Student: The target is a bacterial transcriptional regulator of the ArsR family. What site does it offer the binder?

Target: MNPRREQSLDRDQQILDRLAKIEHKVDSIEQTNAFALRPEAERYFAEVKKIFGRSIRRAQVYLAADGARSVQEIAKHLGMQRQNVGPDLKHLGNEGLLELVDSRSNRDIWAKKPVDRTLRITPFLCKEFNFQKNGLRQKPGKRSSRPKKKR

Starting binder: NHKKEIKKEFKRYEKSMKRFLKALKEKGYPPETIKTIKKEYKEFLKELKKAALKQNMSISRIRILYFAGLLLLAPRAVRLNRRERRRRRRRRR

Here is the predicted structure of the unmutated complex.
């Protein structure tokens, strides 16, 4: 019996959950608070780029961690070796972006923490690195929608 | 000295909070709305700092959580302001 204290990860969740109970559809908030929040947004993007910017693989692993895939299933889905995927999952867990949500029977299932939705990390990574939501690359040509119409 | 780094980061957040609250005042937010937002902001910083020190969080993790909290707090400020302005309009006859 290993009663690991999971409160460190649960604490991040509880802080965000307390705030997330507040209704959050933002219509014009950007105009009201944009300049007050811009320096913090810039620091946030710098941290995201620090975590992902030199490791396209790490971004793919993050996107593929959907709460239904184990380490091996993520590796198979991405065409990667398991020994390359596991360390990225643990690193992203330590940074507070992913969590292990099920460890039954040799299947360690990884999911994104709610901060993904709050910060819209998934759409950002898809756009920044040209990925689909599942971590696979966009095929060339889909997003290149010819800029020629501008002359 | 990582704990000293954490405390330094939170001193920066206190400064950012003062700028945010000043911006609300300059935009004409009612004093009661600003007071409520300040209380929530302070409580958020207190809880985050407590967790950050207890868990010895990386600065990256702290910054990510802090910004997530700001995105949740800012829309609440707008909603509270709209409610307070509606209440004041109703009292004017």

Tutor: A mostly helical surface, where the target's hydrophobic L37, Y44 and L119 lie among charged E40, R43 and E47. Every structure and outcome here is computed rather than measured. Substitutions always refer to the binder.

Student: One design changes E to R at position 47, which salt-bridges target R18, and L to P at position 72, which touches target L19 and A20. Is that an upgrade?

Tutor: No, a large predicted downgrade, with no reliable placement of the binder. Proline probably disrupts its third helix, and arginine may repel target R18, but their effects can't be separated. The starting sequence remains the working design.

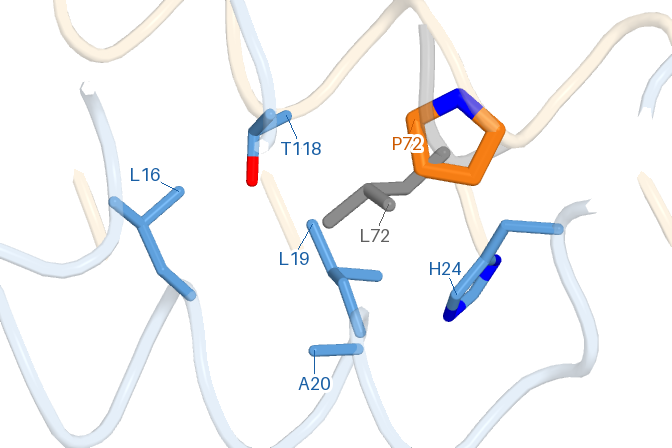
L to P at position 72, overlaid on the earlier pose near target L19 and A20, with the old side chain gray, the new orange and target residues blue. Dashes in these pictures mark polar contacts in a single prediction; the text follows the consensus of the predictions, so the two can differ.

Student: Take Y to F at position 13, which grazes target E40, and V to L at position 78, which has no stable contact. Is binding preserved, improved or reduced?

Tutor: Greatly reduced, in the prediction. No convincing complex forms, which those sparse contacts don't explain.

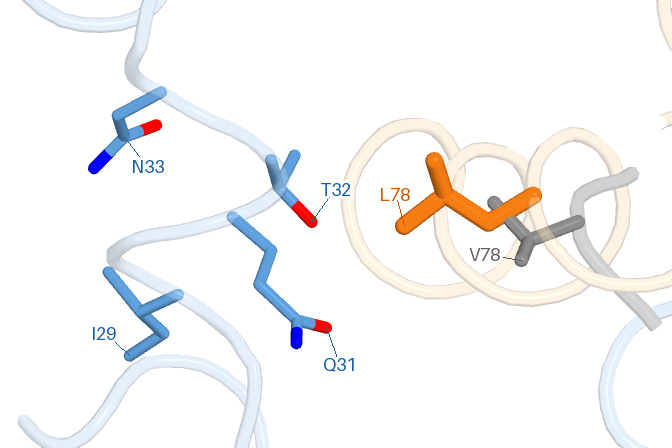
V to L at position 78, near target T32 and N33.

Student: Which way does affinity shift with A to L at position 23, S to T at position 60 and R to K at position 61? Binder A23 brushes target A36, S60 hydrogen-bonds to target E47, and R61 salt-bridges target D12 while touching target E95 and G96.

Tutor: Downward; predicted affinity drops sharply, and the pose becomes uncertain. Positions 60 and 61 may need precise geometry, though the added leucine could also be responsible.

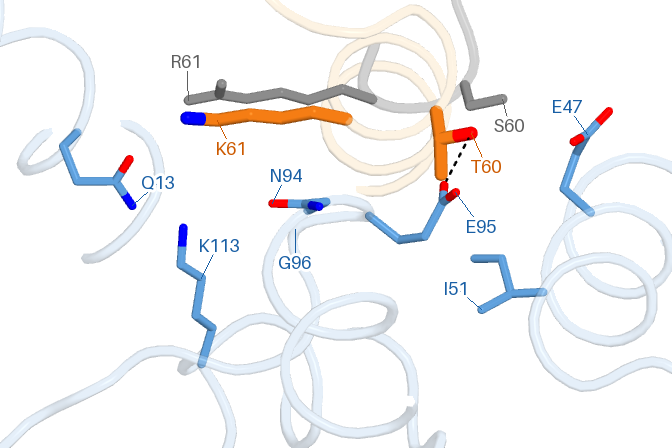
R to K at position 61 and S to T at position 60, near target E47 and E95.

Student: Is binding better with only L to W at position 72, the leucine against target L19 and A20?

Tutor: No, it's predicted to be far worse, with no dependable pose. Tryptophan is hydrophobic too, so its size or shape is the likely problem.

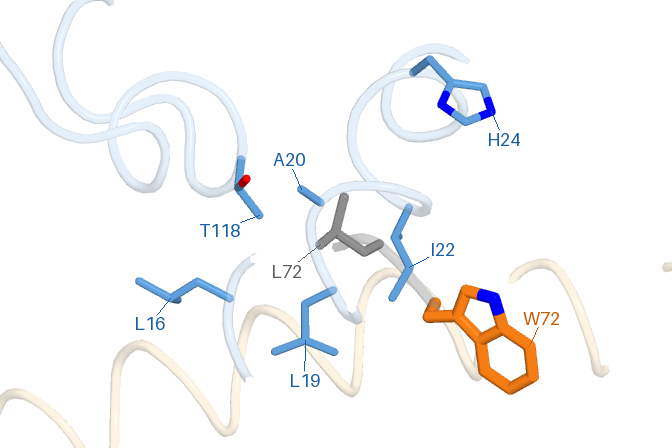
L to W at position 72, near target L19 and A20.

Student: Are Y to L at position 29, L to I at position 48 and R to S at position 79 an upgrade? Binder Y29 has no regular partner, L48 grazes target I15, and R79 hydrogen-bonds to target E23's backbone.

Tutor: No, a steep predicted downgrade, leaving the placement unresolved. Losing that hydrogen bond could matter, as could disturbing the binder's fold.

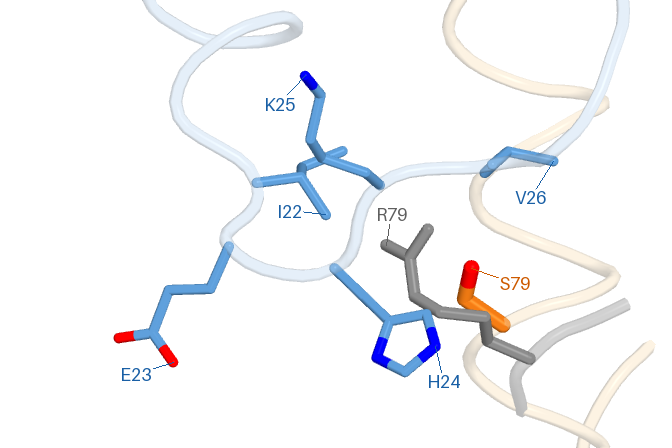
R to S at position 79, near target E23.

Student: Binder F44 rests against target I15 and L19. Is binding preserved, improved or reduced following F to A at position 44?

Tutor: Predicted binding is much reduced, and no clear pose emerges. The ring plausibly supports that hydrophobic contact or the binder's own core.

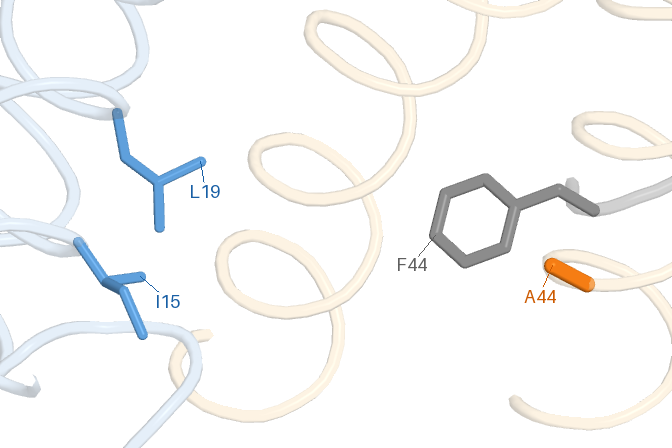
F to A at position 44, near target I15 and L19.

Student: Binder R12 salt-bridges target E40 and lies against target R43. Predict the direction for R to E at position 12.

Tutor: Downward; expected affinity falls a long way, without a trustworthy pose. Repulsion from target E40 probably outweighs any attraction to target R43.

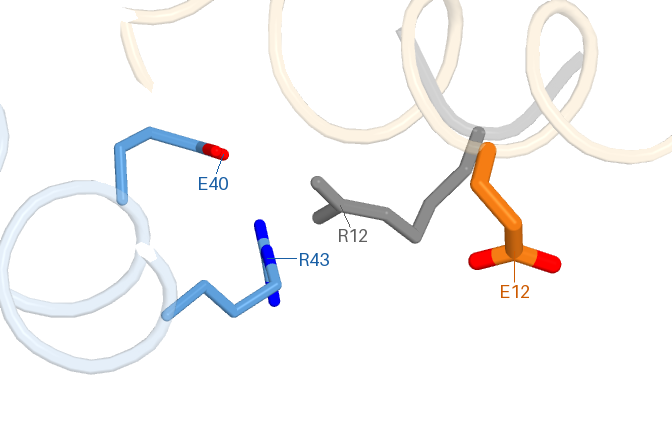
R to E at position 12, near target E40 and R43.

Student: Is binding better after L to V at position 71, which skims target T118 and L119, and P to R at position 75, which touches target V26?

Tutor: Yes, predicted to be far better, and this becomes the working design. Binder V71 nestles against target I29, T118 and L119, while R75 meets target E23. Binder F20 and F67 gain contacts with target A36 and L37, respectively. Removing proline may steady the helix, and valine may fit more closely; neither is tested alone.

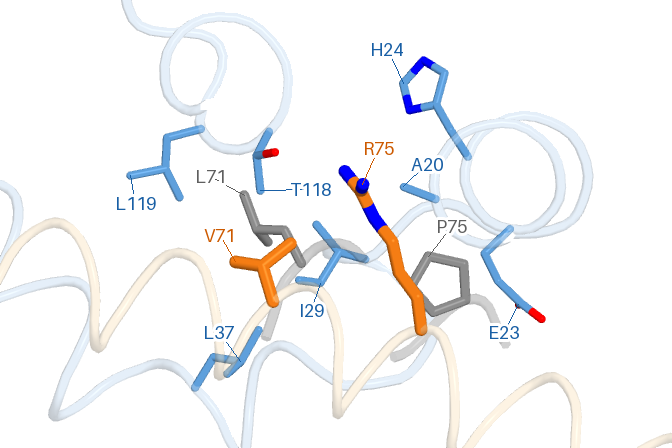
P to R at position 75 and L to V at position 71, near target E23, I29, T118 and L119.

Student: Are K to N at position 27 and V to T at position 78 an upgrade? The old residues touch target F35 and T32, respectively.

Tutor: No, more of a predicted sidegrade, so neither is kept. Binder N27 still touches target F35, and T78 hydrogen-bonds to target N33. Binder E9 loses its salt bridge to target R43, perhaps offsetting that gain.

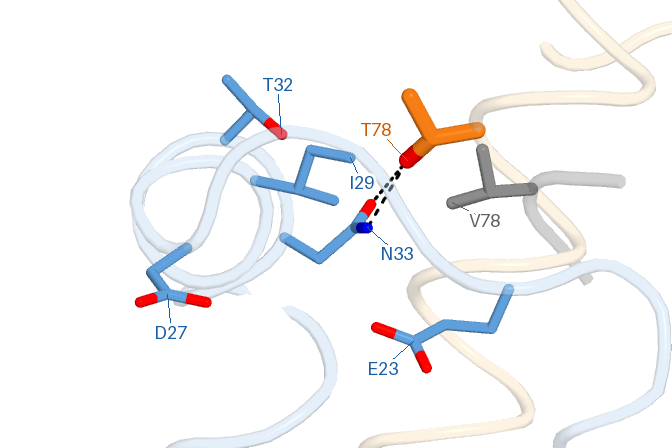
V to T at position 78, near target T32 and N33.

Student: How does binding fare following F to A at position 20, which contacts target A36, and L to Y at position 72, now against target T118?

Tutor: It's predicted to be reduced. The pose shifts, bringing binder A20, Y41 and A74 against target F35, while binder Y72 finds no lasting partner. As with tryptophan, a ring may suit position 72 poorly, though losing phenylalanine could also hurt.

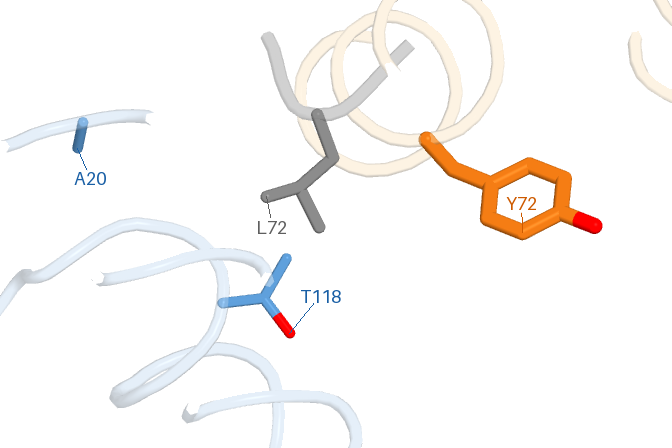
L to Y at position 72, near target A20 and T118.

Student: Which way does affinity move with S to K at position 60, replacing the serine hydrogen-bonded to target E47?

Tutor: Downward; computed affinity drops steeply. Lysine touches target E47 and salt-bridges target E95, but binder E9, R61 and F67 lose contacts with target R43, E95 and L37, respectively. The long side chain probably unsettles the surrounding fit despite its complementary charge.

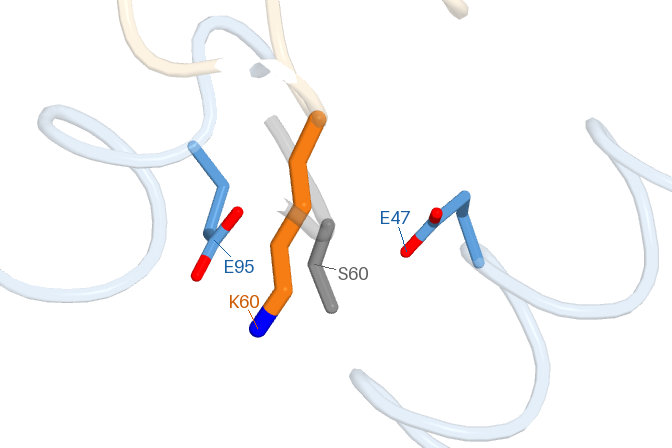
S to K at position 60, near target E47 and E95.

Student: Consider R to P at position 12, L to S at position 70 and R to D at position 82. The arginines salt-bridge target E40 and D27, respectively; the leucine touches target L37 and E40. Better, or not?

Tutor: Not better; predicted binding is worse. Both bridges vanish, although binder R19 picks up target E40, and binder S70 retains only target L37. Lost charge pairing and a proline inside the first helix are plausible causes.

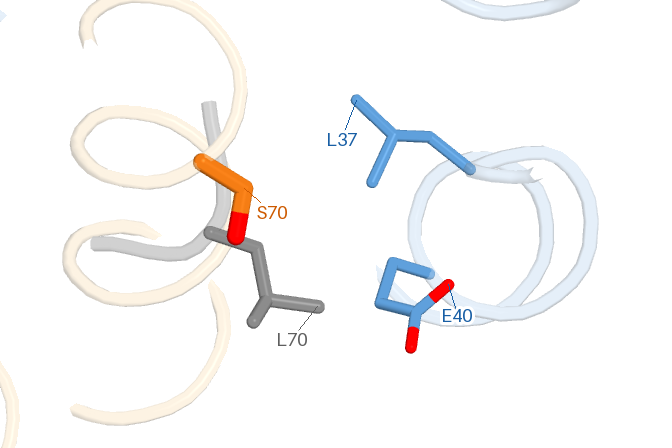
L to S at position 70, near target L37 and E40.

Student: Are R to Q at position 12, R to D at position 61 and F to K at position 67 an upgrade? Binder R12 pairs with target E40, R61 touches target E95 and G96, and F67 sits among target L37, E40, A41, Y44 and L119.

Tutor: No, a severe predicted downgrade, with no credible pose. Burying lysine in a largely hydrophobic pocket, placing aspartate beside target E95 and removing a salt bridge could each contribute.

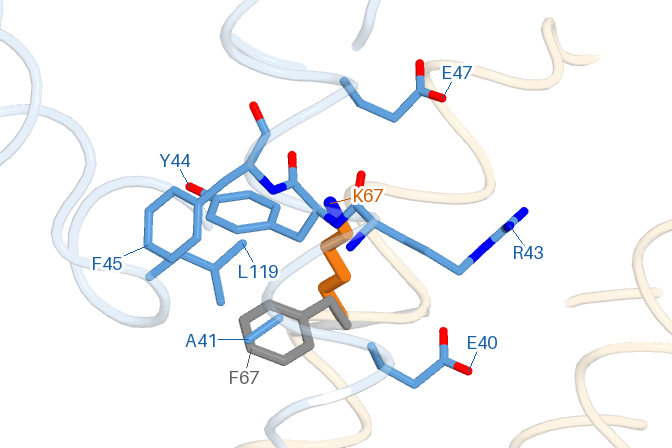
F to K at position 67, overlaid on the earlier pose near target A41, Y44 and L119.

Student: Binder V78 touches target T32. Is binding preserved, improved or reduced following V to I at position 78?

Tutor: Improved, in the prediction, making this the working design. Isoleucine reaches target Q31 and F35, and binder F20, L24 and Y29 also gather around that ring, although some contacts elsewhere lapse. This hydrophobic cluster likely explains the gain. Leucine here fares badly, but with a second substitution and in the starting sequence.

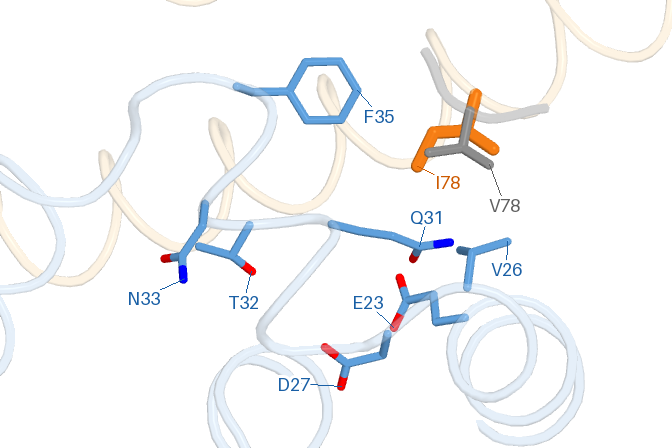
V to I at position 78, near target Q31 and F35.

Student: Binder E47 now has no persistent target contact. Predict the direction for E to K at position 47.

Tutor: Neither direction; predicted affinity is about unchanged, and the working design stays. Lysine only brushes target I15, so this position seems peripheral in the current pose.

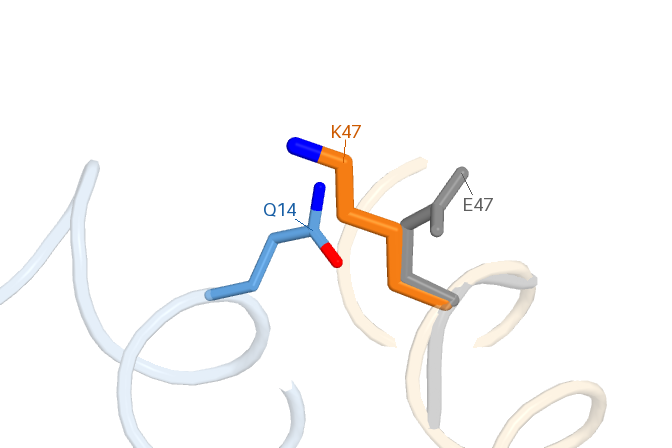
E to K at position 47, near target Q14, with the old binder overlaid on the new pose.

Student: Is binding better after L to M at position 24, K to Q at position 27 and L to A at position 70? Binder L24 touches target F35, K27 target A34, and L70 target L37 and E40.

Tutor: Better, yes, as modelled, and all three enter the working design. Binder M24 keeps target F35, Q27 adds a hydrogen bond to target A34's backbone, and A70 keeps target L37. The new bond may help, and alanine favors helices more than the serine tried earlier, but no substitution can take sole credit.

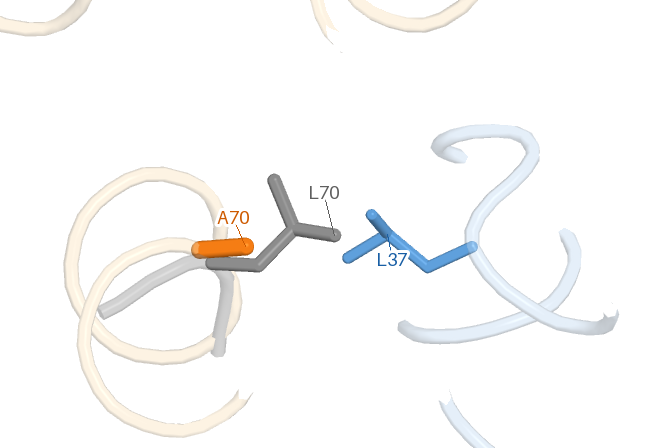
L to A at position 70, near target L37, with the old binder overlaid on the new pose.

Student: Are R to Y at position 63 and A to I at position 68 an upgrade? Binder R63 salt-bridges target E47 beside target R43, and A68 touches target L119.

Tutor: No, a large predicted downgrade. Tyrosine hydrogen-bonds to target E40's backbone and lies against target R43, Y44 and E47, while isoleucine adds target V115. Yet the salt bridge disappears, and binder I64 leaves target L97. Added contacts apparently can't compensate for lost charge pairing or crowding.

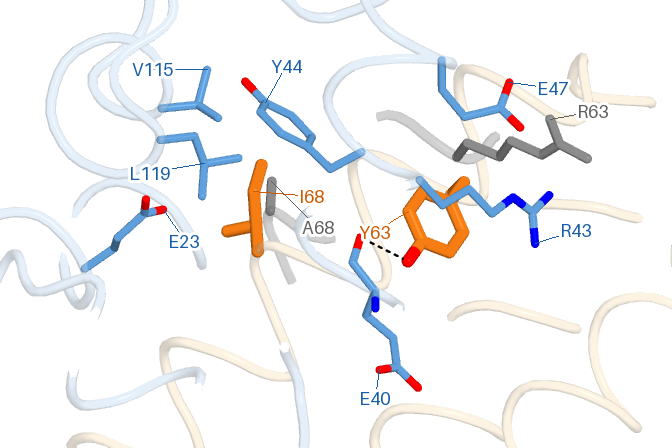
R to Y at position 63 and A to I at position 68, near target E40, E47, V115 and L119.

Student: What happens to binding following F to L at position 67, L to A at position 72 and R to G at position 75? Binder F67 occupies the pocket by target Y44, L72 touches target T118, and R75 now hydrogen-bonds to that threonine's backbone.

Tutor: It's predicted to be reduced. Binder L67 keeps the same partners, A72 touches target L19, and G75 merely grazes target V26. Smaller side chains, the missing hydrogen bond or glycine's flexibility may loosen the fit.

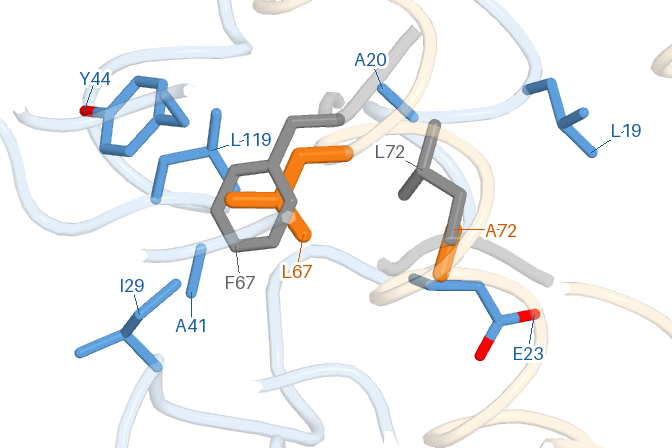
F to L at position 67 and L to A at position 72, near target L19, Y44 and L119.

Student: Which design is best overall?

Tutor: The working design carrying M24, Q27, A70, V71, R75 and I78. It is predicted to bind far better than the start, with a confidently modelled interface.

Final binder: NHKKEIKKEFKRYEKSMKRFLKAMKEQGYPPETIKTIKKEYKEFLKELKKAALKQNMSISRIRILYFAGAVLLARRAIRLNRRERRRRRRRRR

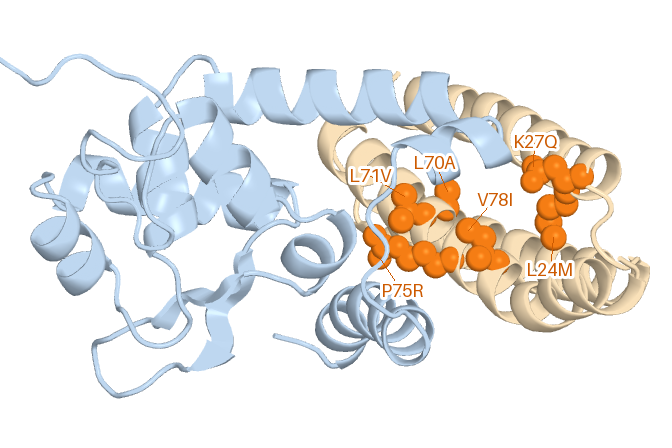
The whole final complex, with the target pale blue, the binder pale orange and side chains differing from the start as orange spheres.

Student: What does this target want from a binder?

Tutor: The predictions favor two hydrophobic patches. Binder F20, M24, Y29 and I78 surround target F35, while binder I64, F67, A68, V71 and L72 cover target Y44, L97, T118 and L119. Around them, they favor matched polar partners: binder R12 and R19 for target E40, binder E9 for target R43, and binder S60 and R63 for target E47, with binder Q27 and R75 bonding to the target's backbone.

They disfavor an acid at position 12, alanine at 44, lysine at 60 and large rings at 72. Less certainly, because the substitutions come in groups, they argue against prolines within helices, charge at 67 and extra bulk at 63 and 68.